# Reading a nanobody interface on an oak protein

Target, SEC12-like protein 2 from Quercus (possibly a single domain): MNQVLYIAAVTGKGRNIVTWDTKTWKRIGSKTVVRDTILALIVSRDGKLLACGTTQGDVFILNSASKQFRTVVRKAHLGFVTALSFSHDSRALASVSLDSSARMTLIEEKKEAGACS

Starting nanobody: EVQLVESGGGLVQPGGSLRLSCAASGFTFSKYIMAWFRQAPGKEREFVAESNPNGGPEYGASVVGRFTMSRDDSKNTVYLQMNSLRAEDTAVYYCAAIDDDSYYYEYEYWGQGTLVTVSS

Predicted complex (target, then binder):
């Protein structure tokens, strides 16, 4: 977690999440995720999830290790997503937009022993 | 039918090297992003590397500097050269592919995997 920094960057083909080593300040990894402009990017407290908001009002959540998508909410807002916050337990994501709306997105698939199916 | 077939896995000692290959068929290779992922027992799948037709390879933080991905469009094949292997590199390695024109880059096609075991 504190060893790396995640940055949304524009490449020739799309938008990457770029990983930087905070000890050396060198780029150490990158992966293309979406063809939209990412305006907000945060990481969950445990470092396992990344959440992004876009100019099109989309909100999406990635597994931080694989960068595979957990959740995509198209048009969560009508305007630019400007801020994101995970709940303390990382089971929900709050998002806000220049359109003055706020939204909660539930992050499913925590599987615990004895949990309901 | 799309097929991705990984090969080259095996047992290797710490500090050793191994080269994986993934042969692809069933799509226009030059239009697809190819990638490597890995999954160790009991762990989440981890991004290892991606190479697209118009850019250089990108790497996950855990392997940068040690692994090199390359692609040979004439053979519809991608490679992963793994150097300085460590016990934590033990995993099933998967090849994956997605159309470069996708809006969300959620990999669509996956191989069956090849096991790499790093052990003394």
């Amino acid at each position: 977690m504190n060893q790396v920094l995640y940055i949304a960057a524009v490449t020739g083909k799309g938008r990457n999440i770029v990983t930087w080593d905070t000890k050396t300040w060198k780029r150490i990894g990158s992966k293309t995720v979406v063809r939209d402009t990412i305006l907000a990017l945060i990481v969950s407290r445990d470092g396992k999830l990344l959440a992004c908001g876009t100019t099109q009002g989309d909100v999406f959540i990635l597994n931080s290790a694989s960068k595979q998508f957990r959740t995509v909410v198209r048009k969560a807002h009508l305007g630019f997503v400007t801020a994101l916050s995970f709940s303390h337990d990382s089971r929900a994501l709050a998002s806000v937009s220049l359109d003055s709306s706020a939204r909660m997105t539930l992050i499913e698939e925590k599987k615990e022993a004895g949990a309901c199916s | 039918e799309v097929q991705l077939v990984e090969s080259g896995g095996g047992l290797v000692q710490p500090g050793g090297s191994l080269r994986l290959s993934c042969a692809a068929s069933g799509f226009t290779f030059s239009k697809y992003i190819m990638a490597w992922f890995r999954q160790a027992p009991g762990k989440e799948r981890e991004f290892v590397a991606e190479s697209n037709p118009n850019g250089g390879p990108e790497y996950g933080a855990s392997v940068v500097g040690r692994f090199t991905m390359s692609r040979d469009d004439s053979k519809n094949t991608v490679y992963l050269q793994m150097n300085s292997l460590r016990a934590e590199d033990t995993a099933v390695y998967y090849c994956a592919a997605i159309d470069d024109d996708s809006y969300y880059y959620e990999y669509e096609y996956w191989g069956q995997g090849t096991l790499v075991t790093v052990s003394s």

The site follows a target strand from Ile28 to Val34, continues into the loop holding Arg35 and Asp36, and takes in a hydrophobic patch of Phe60, Phe69 and Val72. The nanobody meets it with CDR2, CDR3 and part of its framework. Residues are numbered sequentially along each chain, without an antibody numbering scheme.

All structures and binding effects here come from prediction, and none from a laboratory test. Each round mutates the working design, the best so far, and is compared with it.

## Round 1

Problem: What does Asp101→Trp do in the nanobody's CDR3?

Solution: Computed binding goes down sharply. Asp101 forms a salt bridge with the target's Arg35, and the variant has no reliable placement on the target. Trading that charge pair for a bulky neutral ring probably explains the loss. The starting sequence remains the working design.

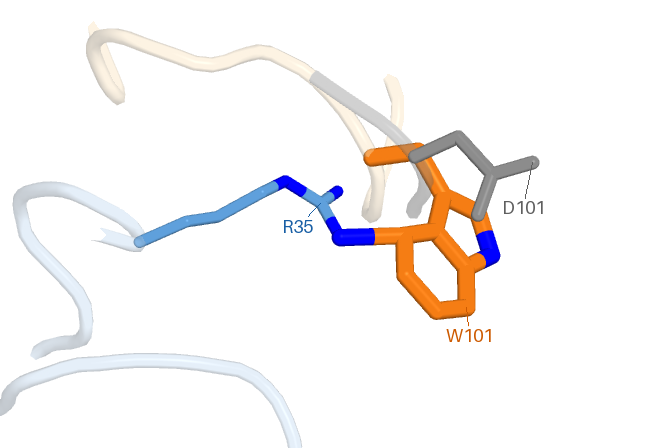
Asp101→Trp beside Arg35, with the old side chain gray, the new one orange and target residues blue. Each close-up shows one of several predicted models, with close polar atoms joined by dashes; the description keeps to bonds found in a majority of the models.

## Round 2

Problem: How does Glu58→Ala, in CDR2, fare?

Solution: It scores below the working design and is dropped. Glu58 pairs with the target's Arg27 and rests against Ser30. Alanine has neither the charge nor the reach for that pairing, and the modelled complex becomes uncertain.

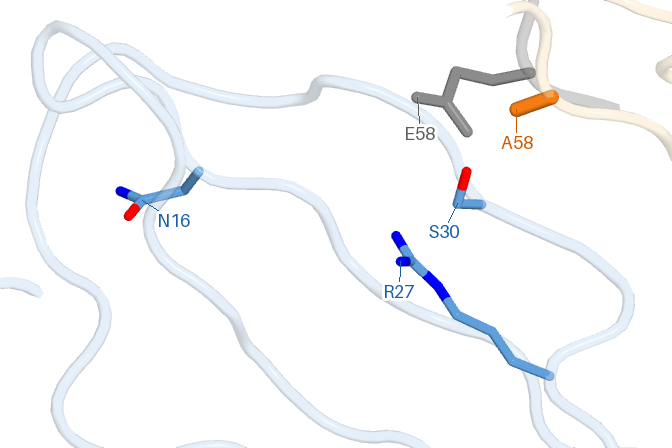
Glu58→Ala with target residues Asn16, Arg27 and Ser30.

## Round 3

Problem: What follows from Tyr103→Trp in CDR3?

Solution: The mutation is predicted to weaken binding. Tyr103 lies against the target's Val34, Arg35, Asp36 and Arg74, hydrogen-bonds to Asp36, and pairs backbones with Arg35. Tryptophan is larger and lacks the hydroxyl, so it may fit this polar niche poorly. No dependable pose emerges, and tyrosine stays.

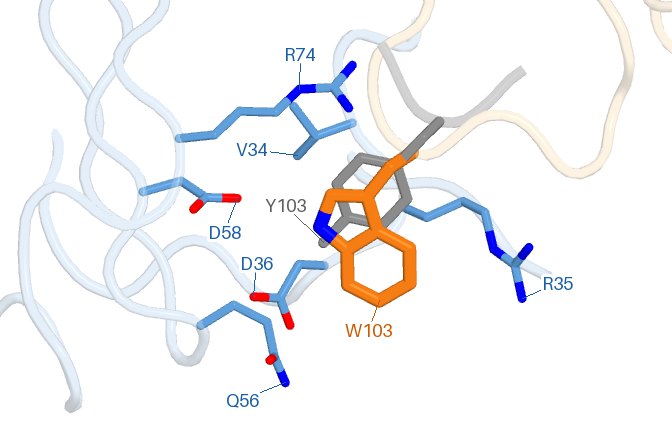
Tyr103→Trp among target residues Val34, Arg35, Asp36 and Arg74.

## Round 4

Problem: What happens with Glu58→Thr in CDR2?

Solution: Computed binding goes down, and the docking is again unsettled. Threonine can hydrogen-bond but, like alanine, is short and neutral. Both results suggest that reaching the target's Arg27 takes a long acidic side chain, so Glu58 stays.

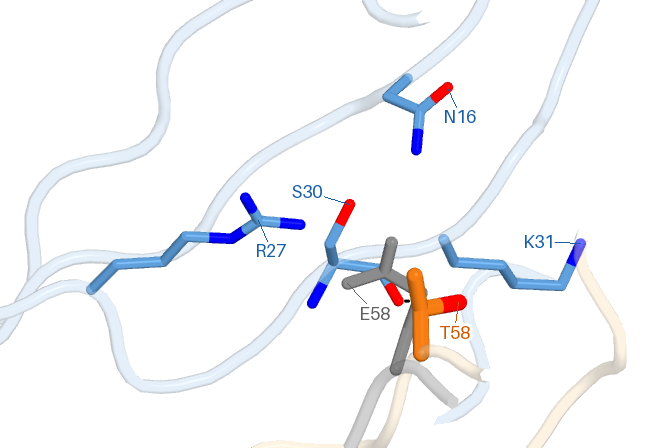
Glu58→Thr near the target's Asn16, Arg27, Ser30 and Lys31.

## Round 5

Problem: How does Tyr59→Pro/Tyr104→Asn/Glu106→Arg, spanning CDR2 and CDR3, compare?

Solution: It scores far below the working design, with no trustworthy pose, and is discarded. Tyr59 pairs backbones with the target's Ser30, and proline lacks an amide hydrogen for such pairing. Asparagine gives up Tyr104's ring on the hydrophobic patch, while arginine reverses the charge beside target Phe69. Any of these could be responsible.

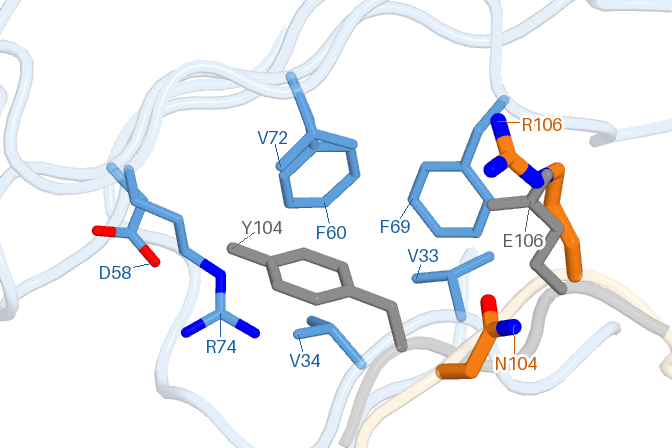
Tyr104→Asn/Glu106→Arg laid onto the earlier design's pose, near target Phe60, Phe69 and Val72.

## Round 6

Problem: What is the effect of Glu106→Asp in CDR3?

Solution: It is predicted to strengthen binding, and this variant becomes the working design. Both acids touch the target's Phe69, so the contacts do not explain the gain. Aspartate keeps the charge with one less methylene and may simply fit more neatly.

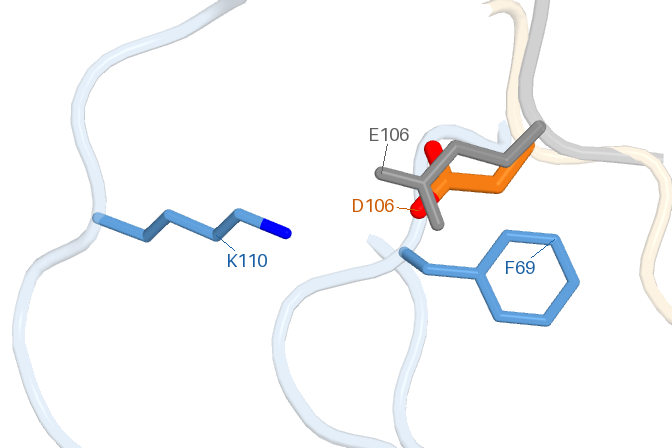
Glu106→Asp with the target's Phe69 and Lys110.

## Round 7

Problem: What comes of Asn52→Phe/Asp99→Tyr/Tyr103→Leu, across CDR2 and CDR3?

Solution: Computed binding falls steeply, and the set is rejected. Asn52 and Asp99 have no lasting target contacts, whereas Tyr103 has many, including its hydrogen bond to Asp36. That makes leucine the natural suspect, although a triple mutant with an uncertain pose cannot establish this.

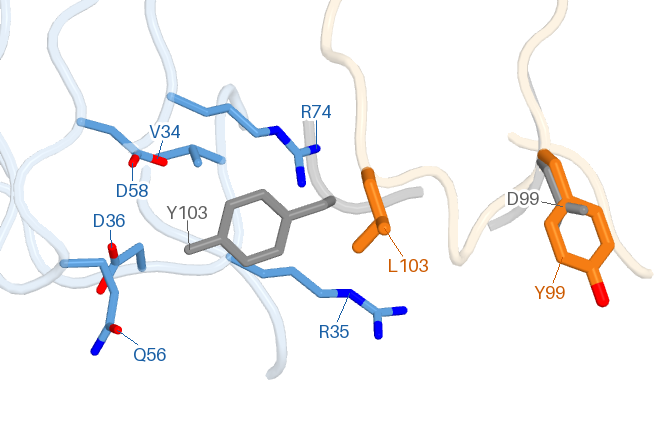
Tyr103→Leu/Asp99→Tyr overlaid on the earlier design's pose, with target Val34, Arg35, Asp36 and Arg74.

## Round 8

Problem: Where does Asn54→Ile/Tyr104→His/Tyr105→Arg, in the same two loops, land?

Solution: It scores far below the working design, which stands. Asn54 only grazes the target's Gly12 and Lys13, but Tyr104 covers the hydrophobic patch, and Tyr105 lies along Thr32 and Val33 and hydrogen-bonds to Arg35. Arginine would bring like charges together there. The pose is unresolved and the blame cannot be divided.

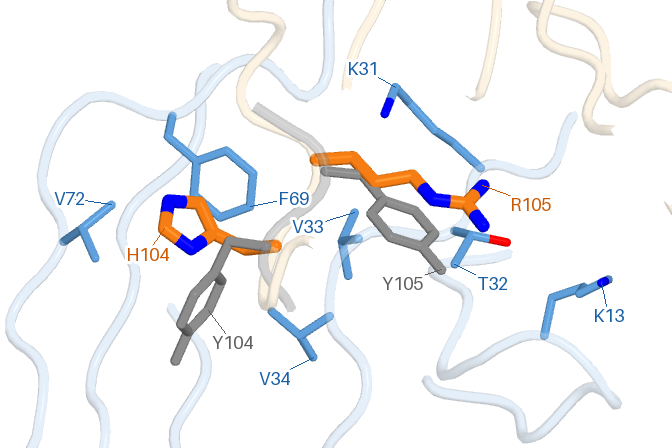
Tyr104→His/Tyr105→Arg near target Thr32, Val33, Val34, Phe69 and Val72.

## Round 9

Problem: What does Tyr59→Lys/Asp101→Asn/Asp106→Lys do to CDR2 and CDR3 binding?

Solution: It is predicted to weaken binding greatly and is set aside. The original residues meet the target's Ser30, Arg35 and Phe69 respectively, and the variant finds no convincing placement. All three mutations make the nanobody more positive, which plausibly suits this lysine- and arginine-rich site badly.

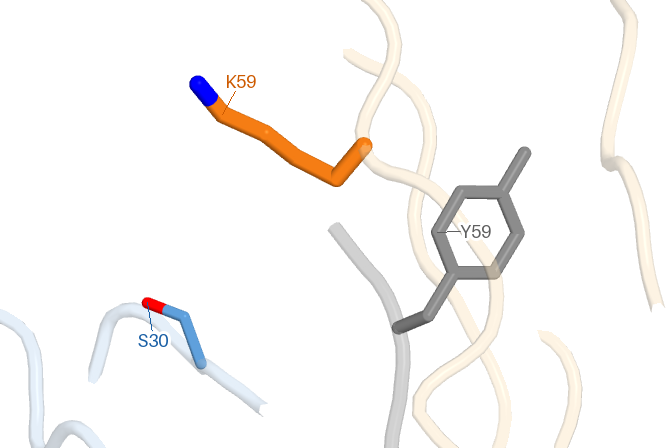
Tyr59→Lys placed on the earlier design's pose, beside target Ser30.

## Round 10

Problem: How does Tyr103→Leu in CDR3 fare alone?

Solution: Computed binding drops heavily, so this mutation would suffice to explain round 7. Leucine offers no flat ring for the target's Arg35 and Arg74 and no hydroxyl for Asp36, and the pose becomes unreliable. Together with tryptophan's result, this suggests a need for tyrosine's particular shape and polarity. Tyr103 stays.

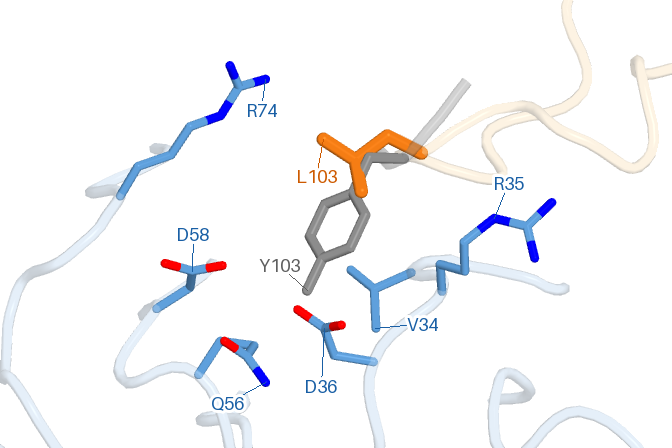
Tyr103→Leu with target residues Val34, Arg35, Asp36 and Arg74.

## Round 11

Problem: What results from Tyr59→Thr/Asp100→Tyr/Tyr103→Met, in CDR2 and CDR3?

Solution: The variant scores far below the working design and is dropped. Thr59 preserves the backbone pairing with target Ser30. Tyr100 trades a salt bridge to Lys13 and a backbone hydrogen bond with Arg35 for a bond to Lys13's backbone. Met103 retains the backbone pairing with Arg35 but loses Arg74 and the hydrogen bond to Asp36.

Framework contacts with the target's Asn63 and Ser66 also disappear. The losses probably add up, though none is isolated.

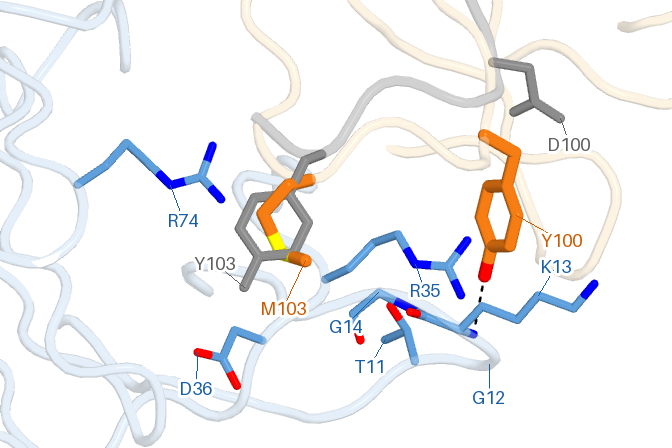
Tyr103→Met/Asp100→Tyr near the target's Lys13, Arg35, Asp36 and Arg74.

## Round 12

Problem: How does Glu58→Val/Asp100→Ser/Tyr104→His, again in both loops, perform?

Solution: It is predicted to weaken binding severely and is not kept. In the working design, Glu58 hydrogen-bonds to the target's Asn16, Asp100 pairs with Lys13, and Tyr104 covers the hydrophobic patch. The variant removes two acids and shrinks the ring at once. Its placement is doubtful, and no single cause can be named.

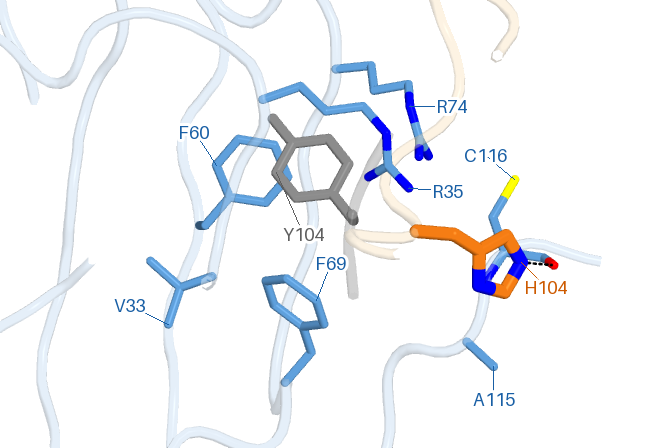
Tyr104→His with target Val33, Arg35, Phe60, Phe69 and Arg74.

## Round 13

Problem: What does Tyr104→Asp do by itself in CDR3?

Solution: Computed binding goes far down, with no credible pose, so Tyr104 stays. Its ring contacts the target's Val34, Phe60, Phe69, Val72 and Arg74, and it hydrogen-bonds to Asp58. Aspartate would leave the patch uncovered and put one acid near another. Lost coverage would also fit the earlier asparagine and histidine variants.

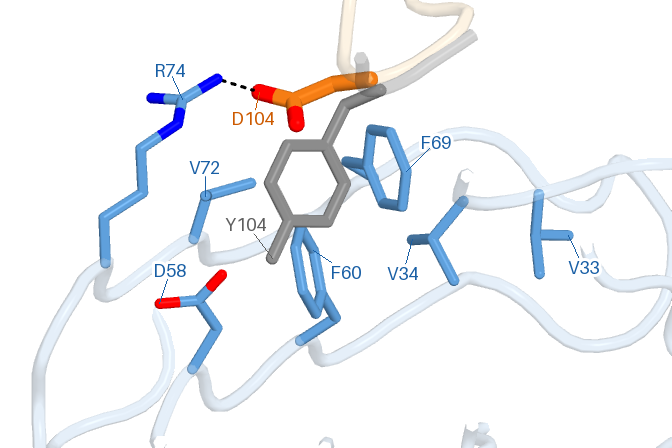
Tyr104→Asp facing target Val34, Asp58, Phe60, Phe69, Val72 and Arg74.

## Round 14

Problem: What is the outcome of Asp106→Leu in CDR3?

Solution: It scores far below the working design, and aspartate remains. Asp106 touches the target's Phe69, seemingly a good partner for leucine, yet the variant docks uncertainly. That contact does not explain the result. Negative charge may be what matters, since the arginine and lysine variants also lack it.

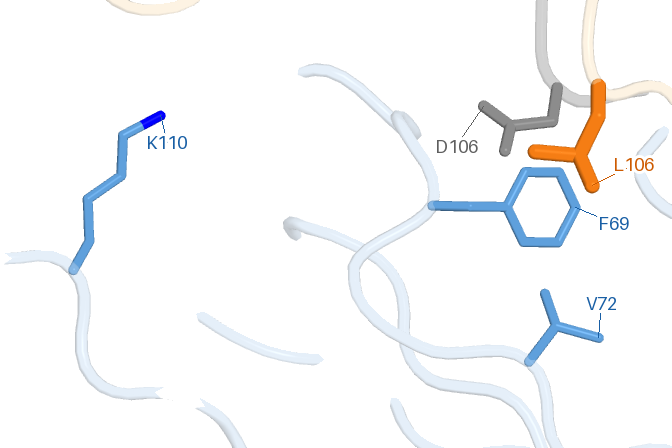
Asp106→Leu near the target's Phe69, Val72 and Lys110.

## Round 15

Problem: What happens with Tyr107→Glu in CDR3?

Solution: A large weakening of binding is predicted, and the mutation is discarded. Tyr107 only brushes the target's Lys31, which an acid might be expected to attract, but no firm pose results. The contacts offer little explanation; perhaps the ring supports the shape of CDR3.

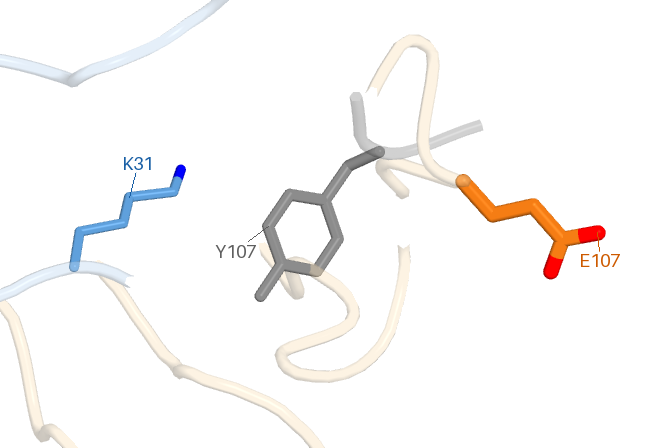
Tyr107→Glu beside the target's Lys31.

## Round 16

Problem: How does Asn52→Phe in CDR2 fare alone?

Solution: Computed binding goes up, giving a new working design. Asparagine has no persistent target contact, while phenylalanine reaches Arg15 and Thr32. The added surface apparently outweighs losing nanobody Glu44's hydrogen bond to target Asn63 and Tyr104's packing against target Asp58. Round 7 carried this same mutation, showing how a combination can hide a useful change.

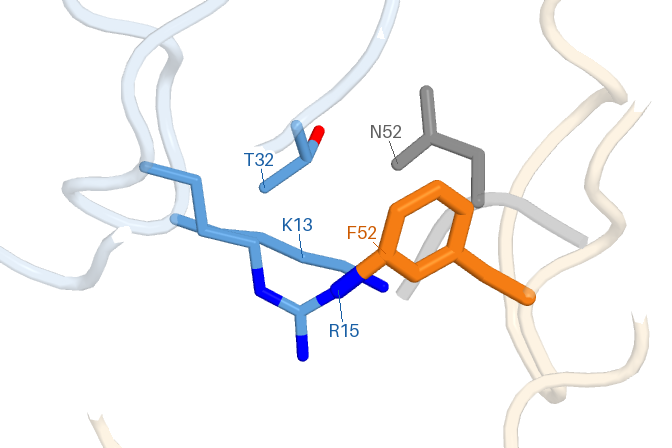
Asn52→Phe with the target's Lys13, Arg15 and Thr32.

## Round 17

Problem: What follows from Phe52→Arg in CDR2?

Solution: The variant scores far below the working design, so Phe52 stays. The ring lies against the target's Arg15 and Thr32. Arginine would set a positive charge near Arg15 and Lys13, and repulsion may be why no clear pose appears.

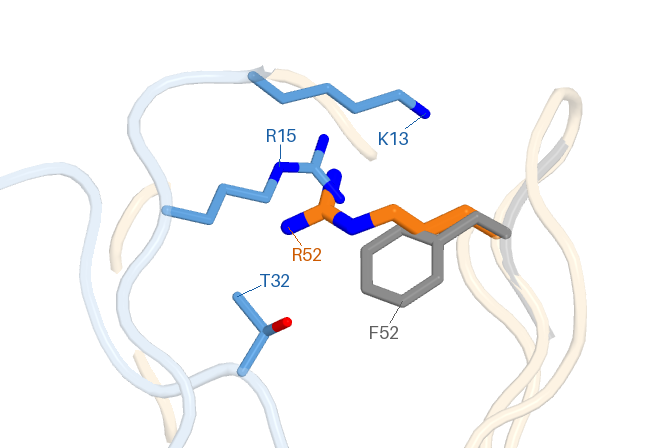
Phe52→Arg superposed on the earlier design's pose, near target Lys13, Arg15 and Thr32.

## Round 18

Problem: What does Ile33→Ser/Ile98→Leu/Asp99→Tyr, in CDR1 and CDR3, achieve?

Solution: It is predicted to strengthen binding, and all three mutations are kept. None of these positions holds a steady target contact before or after. Elsewhere, Phe52 gains contact with the target's Lys13, and Asp100 regains its salt bridge to that lysine. The effect is probably indirect, through loop positioning, and cannot be credited to one mutation.

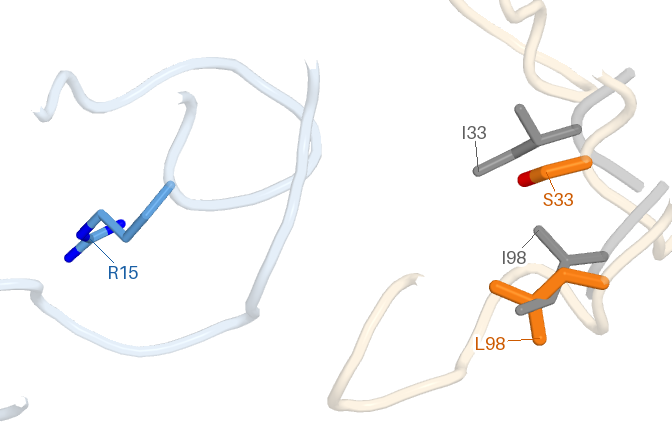
Ile33→Ser/Ile98→Leu with the target's Arg15.

## What this target wants

The best design carries Ile33→Ser/Asn52→Phe/Ile98→Leu/Asp99→Tyr/Glu106→Asp. It scores far above the start, and its interface is predicted with confidence.

Final nanobody: EVQLVESGGGLVQPGGSLRLSCAASGFTFSKYSMAWFRQAPGKEREFVAESFPNGGPEYGASVVGRFTMSRDDSKNTVYLQMNSLRAEDTAVYYCAALYDDSYYYDYEYWGQGTLVTVSS

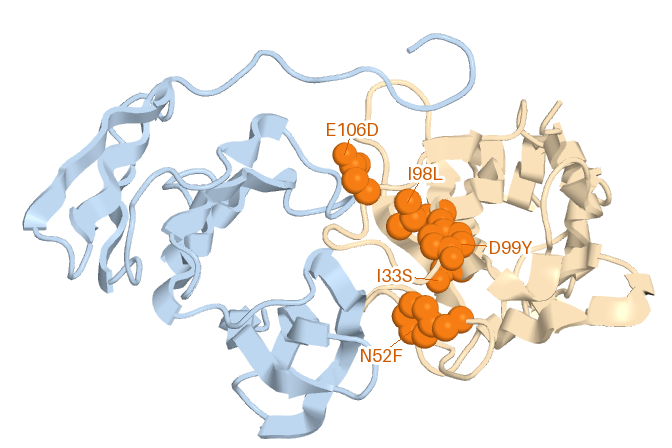
The final complex, with the target pale blue, the nanobody pale orange and side chains that differ from the start as orange spheres.

The predictions favor a CDR3 built around tyrosines: Tyr103 beside the target's Arg35 and Asp36, Tyr104 over the hydrophobic patch, and Tyr105 along the strand, although Tyr105 is never mutated alone. Backbone pairing from nanobody positions 59, 103 and 105 follows the target from Ser30 to Arg35, while framework Phe47 rests on Lys31 and Ser66.

Around this core, they favor phenylalanine at 52 and acids at 58, 100, 101 and 106, with aspartate preferred to glutamate at 106. The evidence for Asp100 comes only from combined mutations, and Asp101's salt bridge is absent from the final model. They disfavor replacing Tyr103, Tyr104 or even the lightly touching Tyr107, removing the interface acids, and adding positive charge near the target's lysines and arginines.